Engineer: The target is TsaE, a tRNA threonylcarbamoyladenosine biosynthesis protein from Campylobacterota: MCKEFLLGEDEIEVIISYLKELLENRDCIVILRGDLASGKTTLVKHFVKAIGLDDVVNSPTFSLQVVYGNEIFHYDLYNKTLEEFISLGMLEEFEKSGIHFVEWGSGKLENILNDYGFDVIVLDILKKDDKRLYKIDA

The starting nanobody, numbered sequentially, is: EVQLVESGGGVVQPGRSLRLSCAASGFTLRRHDMHWVRQAPGKGLEWIGNIGVLGRTEYNPSLKSLVTISRDDSTNTLYLQMNSLRAEDTAIYYCARRDRRNRILDYWGKGTLVTVSS

Structure prediction before any mutation:
């Protein structure tokens, strides 16, 4: 199912409420795409807050993974090749129950995950003047 | 149609080992999170363990040292190896497929009975 939201910064709760319902009781990998400063980490921050977690959310650009509340896993592939990511055992982390937010996930990673039978959705964030266009292909 | 057929059950002496099979048809087994569950007479369902799509296994902590789950992708078959069997291991053993979208075991086999006779 493909869905789009054109939202201002003060309207981010619209997409967060949608994601909360979409991901309820689901083991899913959410690949986040968009340029630098598009709002990928901000989206994760608001989601973590919306499900009742108090964790401080920052991009795990240099640590590869951060875990919030035992069921939200957050990854950033900006500074790593897919081969490096795999060699560090991170694919095995995707089998853990919960929601896995992957910033900068490539089409190659997407294909690998789909071939293995993981539940994958892609969320694109495009900056549009003072708003953001969120495209979800679920 | 999706089908799961367990086999390999029967009467076995305490202390012996037994391997159960689960033949899958209608879907590719390696693409799904697969579980073993058992039900002893008069008891509720007890989760044994699972094998994920990357081959990672998890087990019920109370059974971890006694069981091993594996699969053979070429024959589309799931296995449960059980060691050092005891009378309390007498149960109907089921294999089941997990639906990642709602965390429900959506397809179950009819089960295979294991009786550990002392």
């Amino acid at each position: 199912m493909c869905k789009e939201f054109l939202l201002g910064e003060d309207e981010i709760e619209v997409i967060i409420s949608y994601l909360k319902e979409l991901l309820e009781n689901r083991d899913c990998i959410v690949i986040l795409r968009g340029d630098l400063a598009s709002g990928k980490t901000t989206l994760v921050k608001h989601f973590v807050k919306a499900i009742g977690l108090d964790d401080v959310v920052n991009s795990p650009t240099f640590s590869l993974q951060v875990v919030y509340g035992n069921e939200i896993f957050h990854y950033d592939l900006y500074n790593k090749t897919l081969e490096e990511f795999i060699s560090l055992g991170m694919l095995e982390e995707f089998e853990k129950s919960g929601i896995h937010f992957v910033e900068w996930g490539s089409g190659k990673l997407e294909n690998i995950l789909n071939d293995y039978g993981f539940d994958v959705i892609v969320l694109d964030i495009l900056k549009k003047d003072d708003k953001r266009l969120y495209k979800i292909d679920a | 149609e999706v089908q799961l057929v367990e086999s390999g059950g029967g009467v076995v002496q305490p202390g012996r080992s037994l391997r159960l099979s689960c033949a899958a048809s209608g879907f590719t087994l390696r693409r799904h999170d697969m579980h073993w569950v058992r039900q002893a007479p008069g008891k509720g369902l007890e989760w044994i363990g699972n094998i994920g799509v990357l081959g990672r296994t998890e087990y019920n902590p109370s059974l971890k040292s006694l069981v091993t789950i594996s699969r053979d992708d070429s024959t589309n078959t799931l296995y449960l190896q059980m060691n050092s069997l005891r009378a309390e291991d007498t149960a109907i053993y089921y294999c089941a497929r997990r639906d990642r979208r709602n965390r429900i075991l959506d397809y179950w086999g009819k089960g295979t009975l294991v009786t550990v006779s002392s």

All structures and effects on binding here come from computation, not experiment.

The first design changes nanobody R to K at position 98 and R to N at position 103. What happens?

Analyst: Both CDR3 arginines form salt bridges with target D27, and R103 also touches target N25 and hydrogen-bonds to the R26 backbone. Predicted affinity is lower. No reliable pose emerges, and neither substitution can be blamed alone.

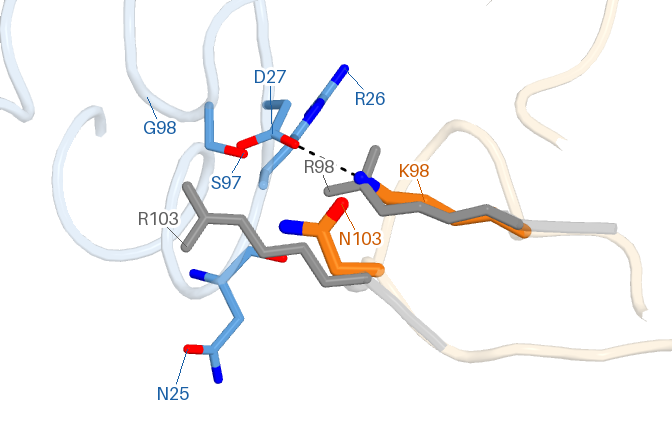
R to K at position 98 and R to N at position 103 (old gray, new orange), near target N25, R26 and D27 (blue). Each close-up shows one of several predicted models, with close polar atoms joined by dashes; the description keeps to bonds found in a majority of the models.

Engineer: What about R to K at position 31, R to E at 56 and R to L at 103?

Analyst: Nanobody R31 hydrogen-bonds to the target backbone at N114 and D115, R56 grazes target E92, E95 and K96, and R103 pairs with D27. This is predicted to weaken binding, perhaps by removing positive charge near target acids.

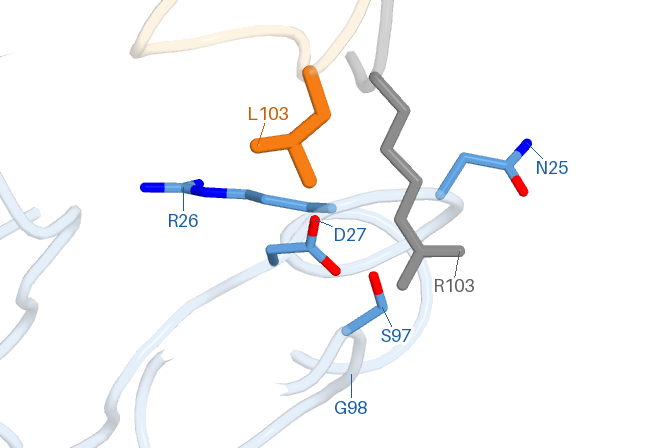
R to L at position 103, overlaid on the earlier pose beside target N25 and D27.

Engineer: And R to M at position 103 alone?

Analyst: Replacing this partner of target D27 is predicted to destabilize the complex. Methionine is long but cannot form a salt bridge.

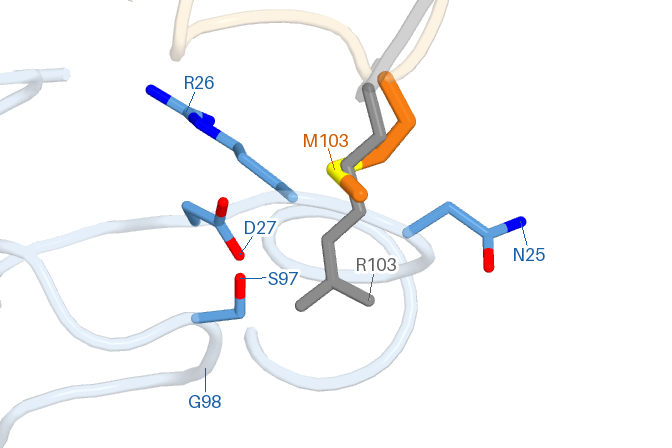
R to M at position 103, beside target R26 and D27.

Engineer: R to Q at position 103?

Analyst: The same contacts are at stake, and predicted affinity falls, leaving the start as the incumbent. Polarity alone seems insufficient without arginine's charge and reach.

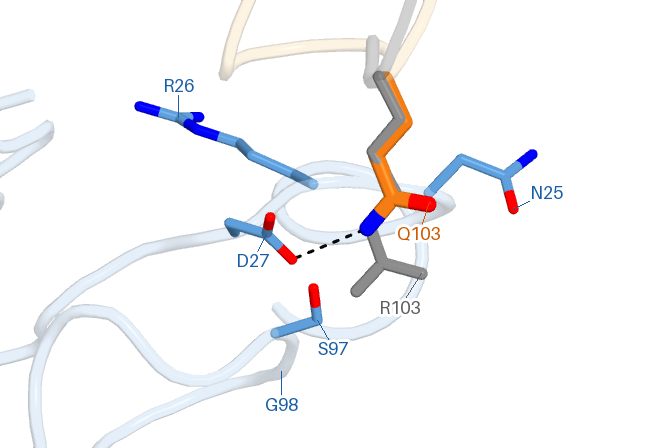
R to Q at position 103, beside target R26 and D27.

Engineer: R to Y at position 98?

Analyst: This replaces the other arginine paired with target D27. It is predicted to strengthen binding greatly and becomes the incumbent. Y98 hydrogen-bonds to D27, while nanobody R56 and R100 gain packing against target E92 and D27, respectively. Tyrosine may ease charge crowding in CDR3, although nanobody D33 now approaches the like-charged target E95.

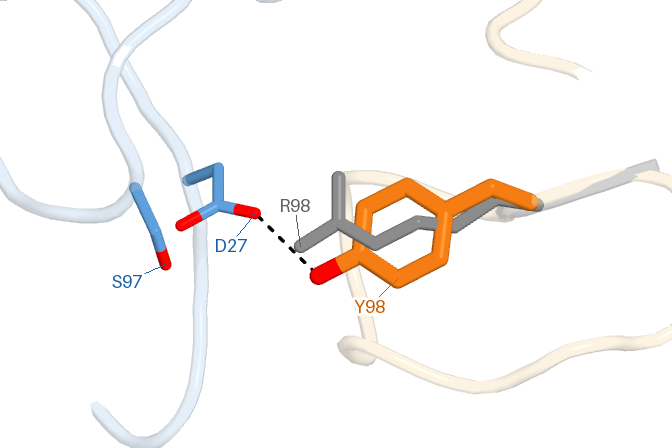
R to Y at position 98, beside target D27 and S97.

Engineer: G to I at position 52, L to R at 54 and R to S at 101?

Analyst: G52 grazes target E95, L54 nestles against target L91, E92, E95, Y116 and F118, and R101 lies near target R26. Predicted affinity is much lower. Charge may be unwelcome in leucine's partly hydrophobic site.

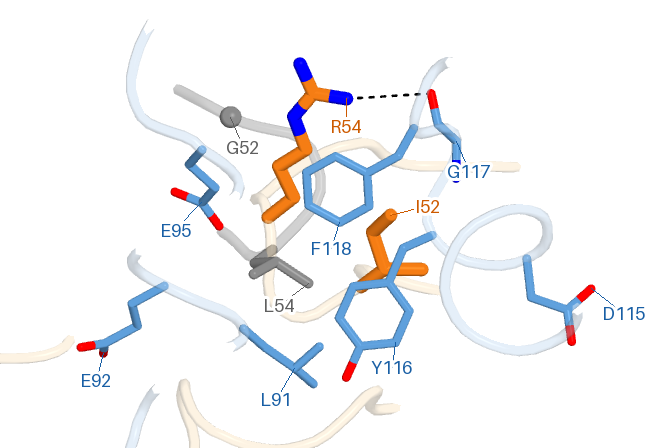
G to I at position 52 and L to R at 54, near target L91, E95 and Y116.

Engineer: G to Y at position 52, V to W at 53 and R to A at 103?

Analyst: Beside G52, V53 touches target Y116 and F118, its backbone bonding to E95, while R103 grips target N25 through D27. The complex is predicted to be strongly destabilized. Crowding in CDR2 or the missing salt bridge could be responsible.

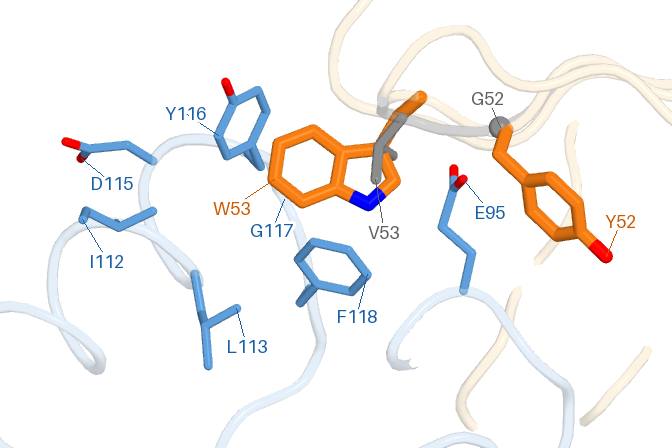
G to Y at position 52 and V to W at 53, overlaid near target E95, Y116 and F118.

Engineer: L to E at position 54 and R to W at 56?

Analyst: L54 covers the target's hydrophobic patch, and R56 rests against target E92. Binding is predicted to weaken sharply. Plausibly, adding an acid and removing a base suits the target's glutamates poorly.

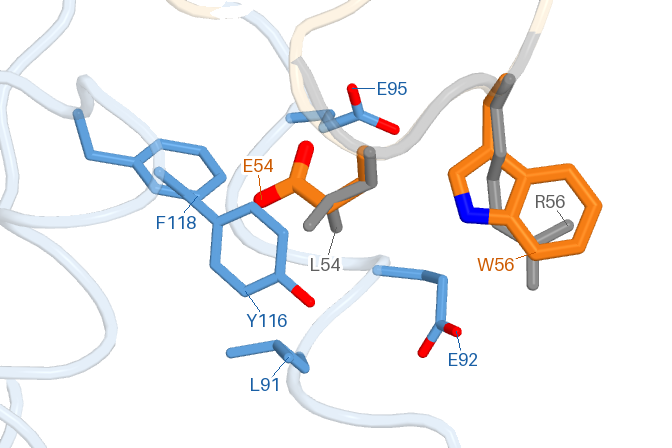
L to E at position 54 and R to W at 56, overlaid near target E92 and E95.

Engineer: R to Y at position 30, R to N at 100 and R to V at 103?

Analyst: R30 skims target D115 and Y116. R100 shares a backbone hydrogen bond with target D27 and touches F118 and D119, while R103 supplies the salt bridge. Predicted affinity drops steeply, consistent with the earlier losses at 103.

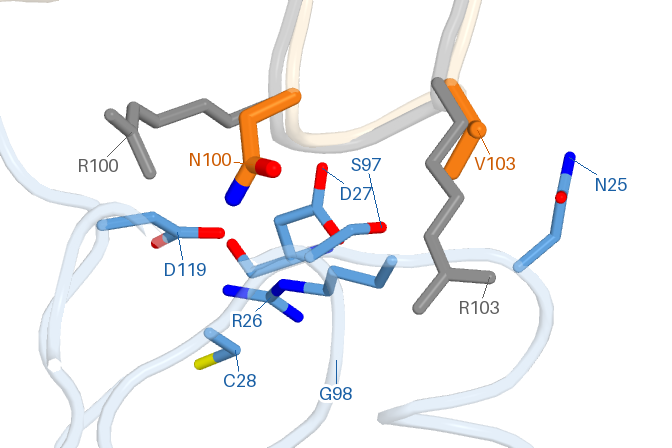
R to N at position 100 and R to V at 103, overlaid near target D27 and D119.

Engineer: R to V at position 30, V to M at 53 and R to H at 100?

Analyst: R30 is peripheral, whereas V53 and R100 both touch target F118. This design is predicted to bind much more weakly. Without a trustworthy pose, the cause is unclear.

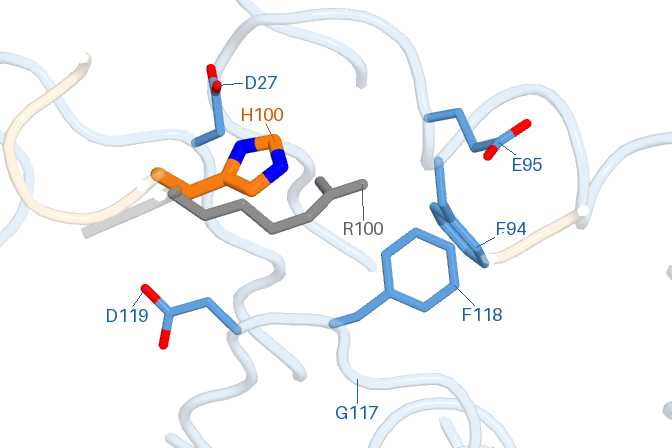
R to H at position 100, overlaid near target D27, F118 and D119.

Engineer: R to Y at positions 31, 101 and 103?

Analyst: R31 and R103 both hydrogen-bond to target backbone, and R101 neighbors target R26. Predicted affinity is far lower. Lost arginine contacts may outweigh any relief of repulsion at 101.

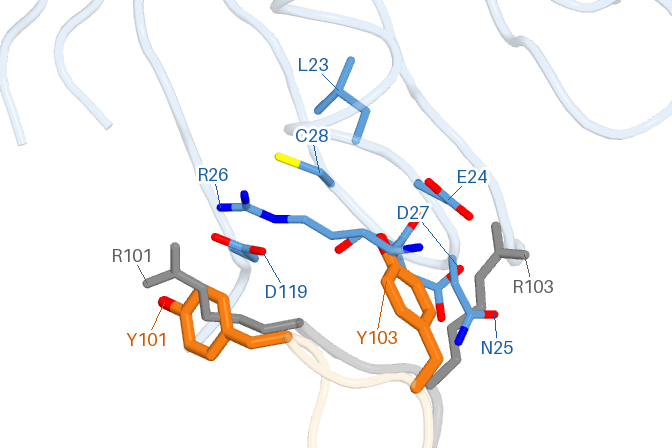
R to Y at positions 101 and 103, overlaid near target R26 and D27.

Engineer: R to D at position 100?

Analyst: The arginine lies against target D27, F118 and D119. This substitution alone is predicted to destabilize the complex severely, probably because aspartate repels the two target acids.

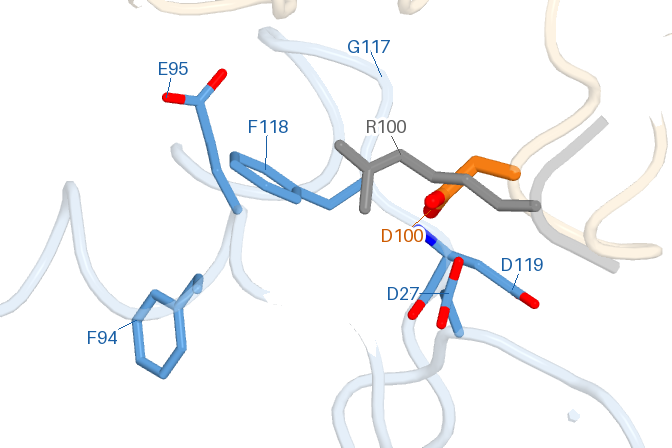
R to D at position 100, overlaid near target D27 and D119.

Engineer: R to K at position 31 and V to L at 53?

Analyst: R31 bonds to target N114 and D115 and touches G117, while V53 meets target Y116 and F118. Predicted affinity is higher, so both substitutions carry forward. K31 only brushes the target, and L53 keeps the backbone bond to E95 while contacting G117 and F118. Leucine may fit better, but its contribution is not isolated.

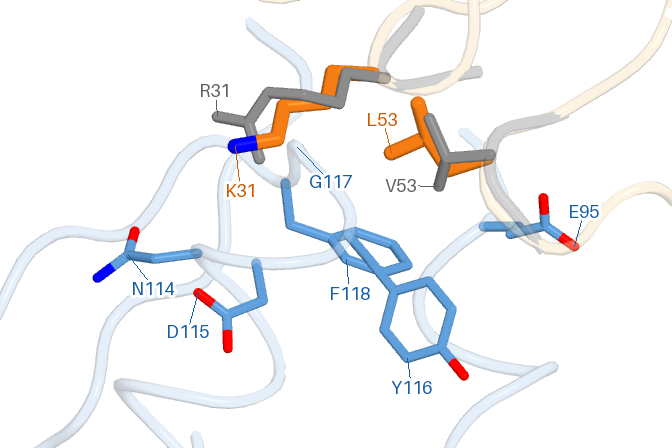
R to K at position 31 and V to L at 53, near target D115, G117 and F118.

Engineer: Y to W at position 98, R to Y at 100 and R to E at 101?

Analyst: Y98 and R100 hydrogen-bond to target D27, and in this incumbent R101 forms a salt bridge with target D119. Binding is predicted to weaken greatly. Bulky rings or the reversed charge could disrupt these contacts.

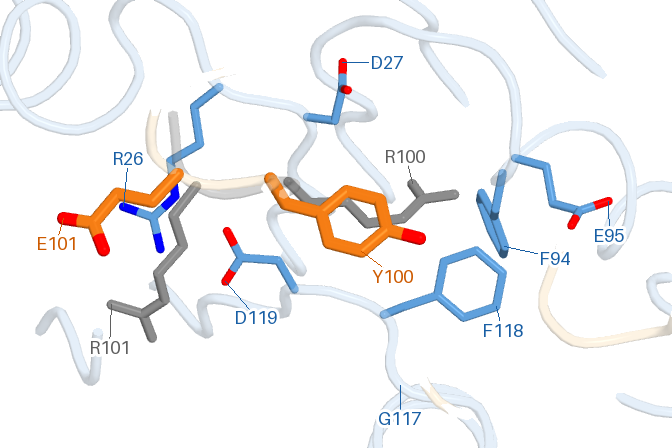
R to Y at position 100 and R to E at 101, overlaid near target D27 and D119.

Engineer: D to F at position 33, R to P at 100 and I to L at 104?

Analyst: D33 sits near target E95, R100 contacts target D27 and F118, and I104 has no consistent partner. The design is predicted to stabilize the complex and becomes the incumbent. F33 rests against E95, P100 keeps the D27 backbone bond and touches target D119, and L104 still lacks steady contact. Nanobody L54 loses its F118 contact, and R101 its salt bridge. Relieved repulsion and a stiffer loop may compensate, though no single substitution can take credit.

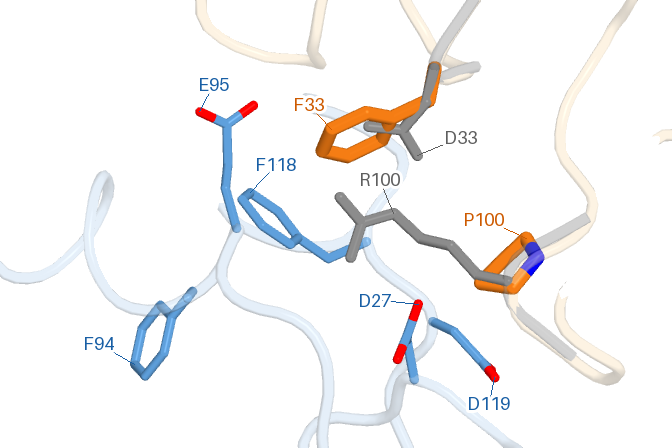
D to F at position 33 and R to P at 100, near target D27, E95 and D119.

Engineer: Which design is best overall?

Analyst: That one, with predicted affinity far above the start and a confidently modelled interface: EVQLVESGGGVVQPGRSLRLSCAASGFTLRKHFMHWVRQAPGKGLEWIGNIGLLGRTEYNPSLKSLVTISRDDSTNTLYLQMNSLRAEDTAIYYCARYDPRNRLLDYWGKGTLVTVSS

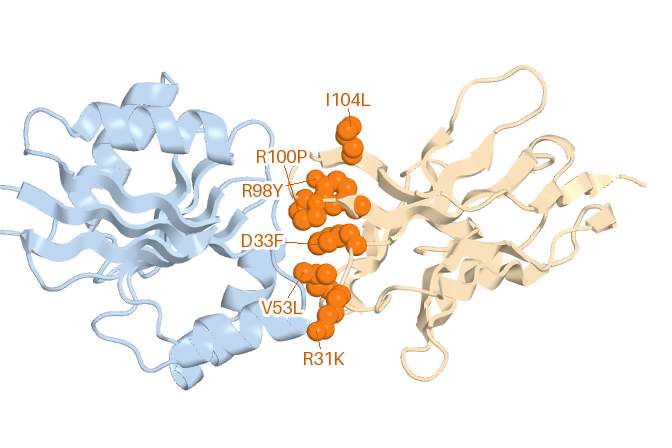
The final complex, with the target pale blue, the nanobody pale orange and changed side chains as orange spheres.

Engineer: What does this target want from a binder?

Analyst: Around target D27, the predictions favor a salt-bridging arginine at nanobody position 103, a hydrogen-bonding tyrosine at 98 and a backbone bond from 100, which proline can supply. They favor leucines at 53 and 54 against target L91, Y116 and F118, with arginine at 56 and perhaps an uncharged ring at 33 beside target E95.

They disfavor replacing R103 or placing aspartate at 100. Charge at 54 and large aromatics at 52 and 53 also look risky, though that evidence comes only from combined substitutions.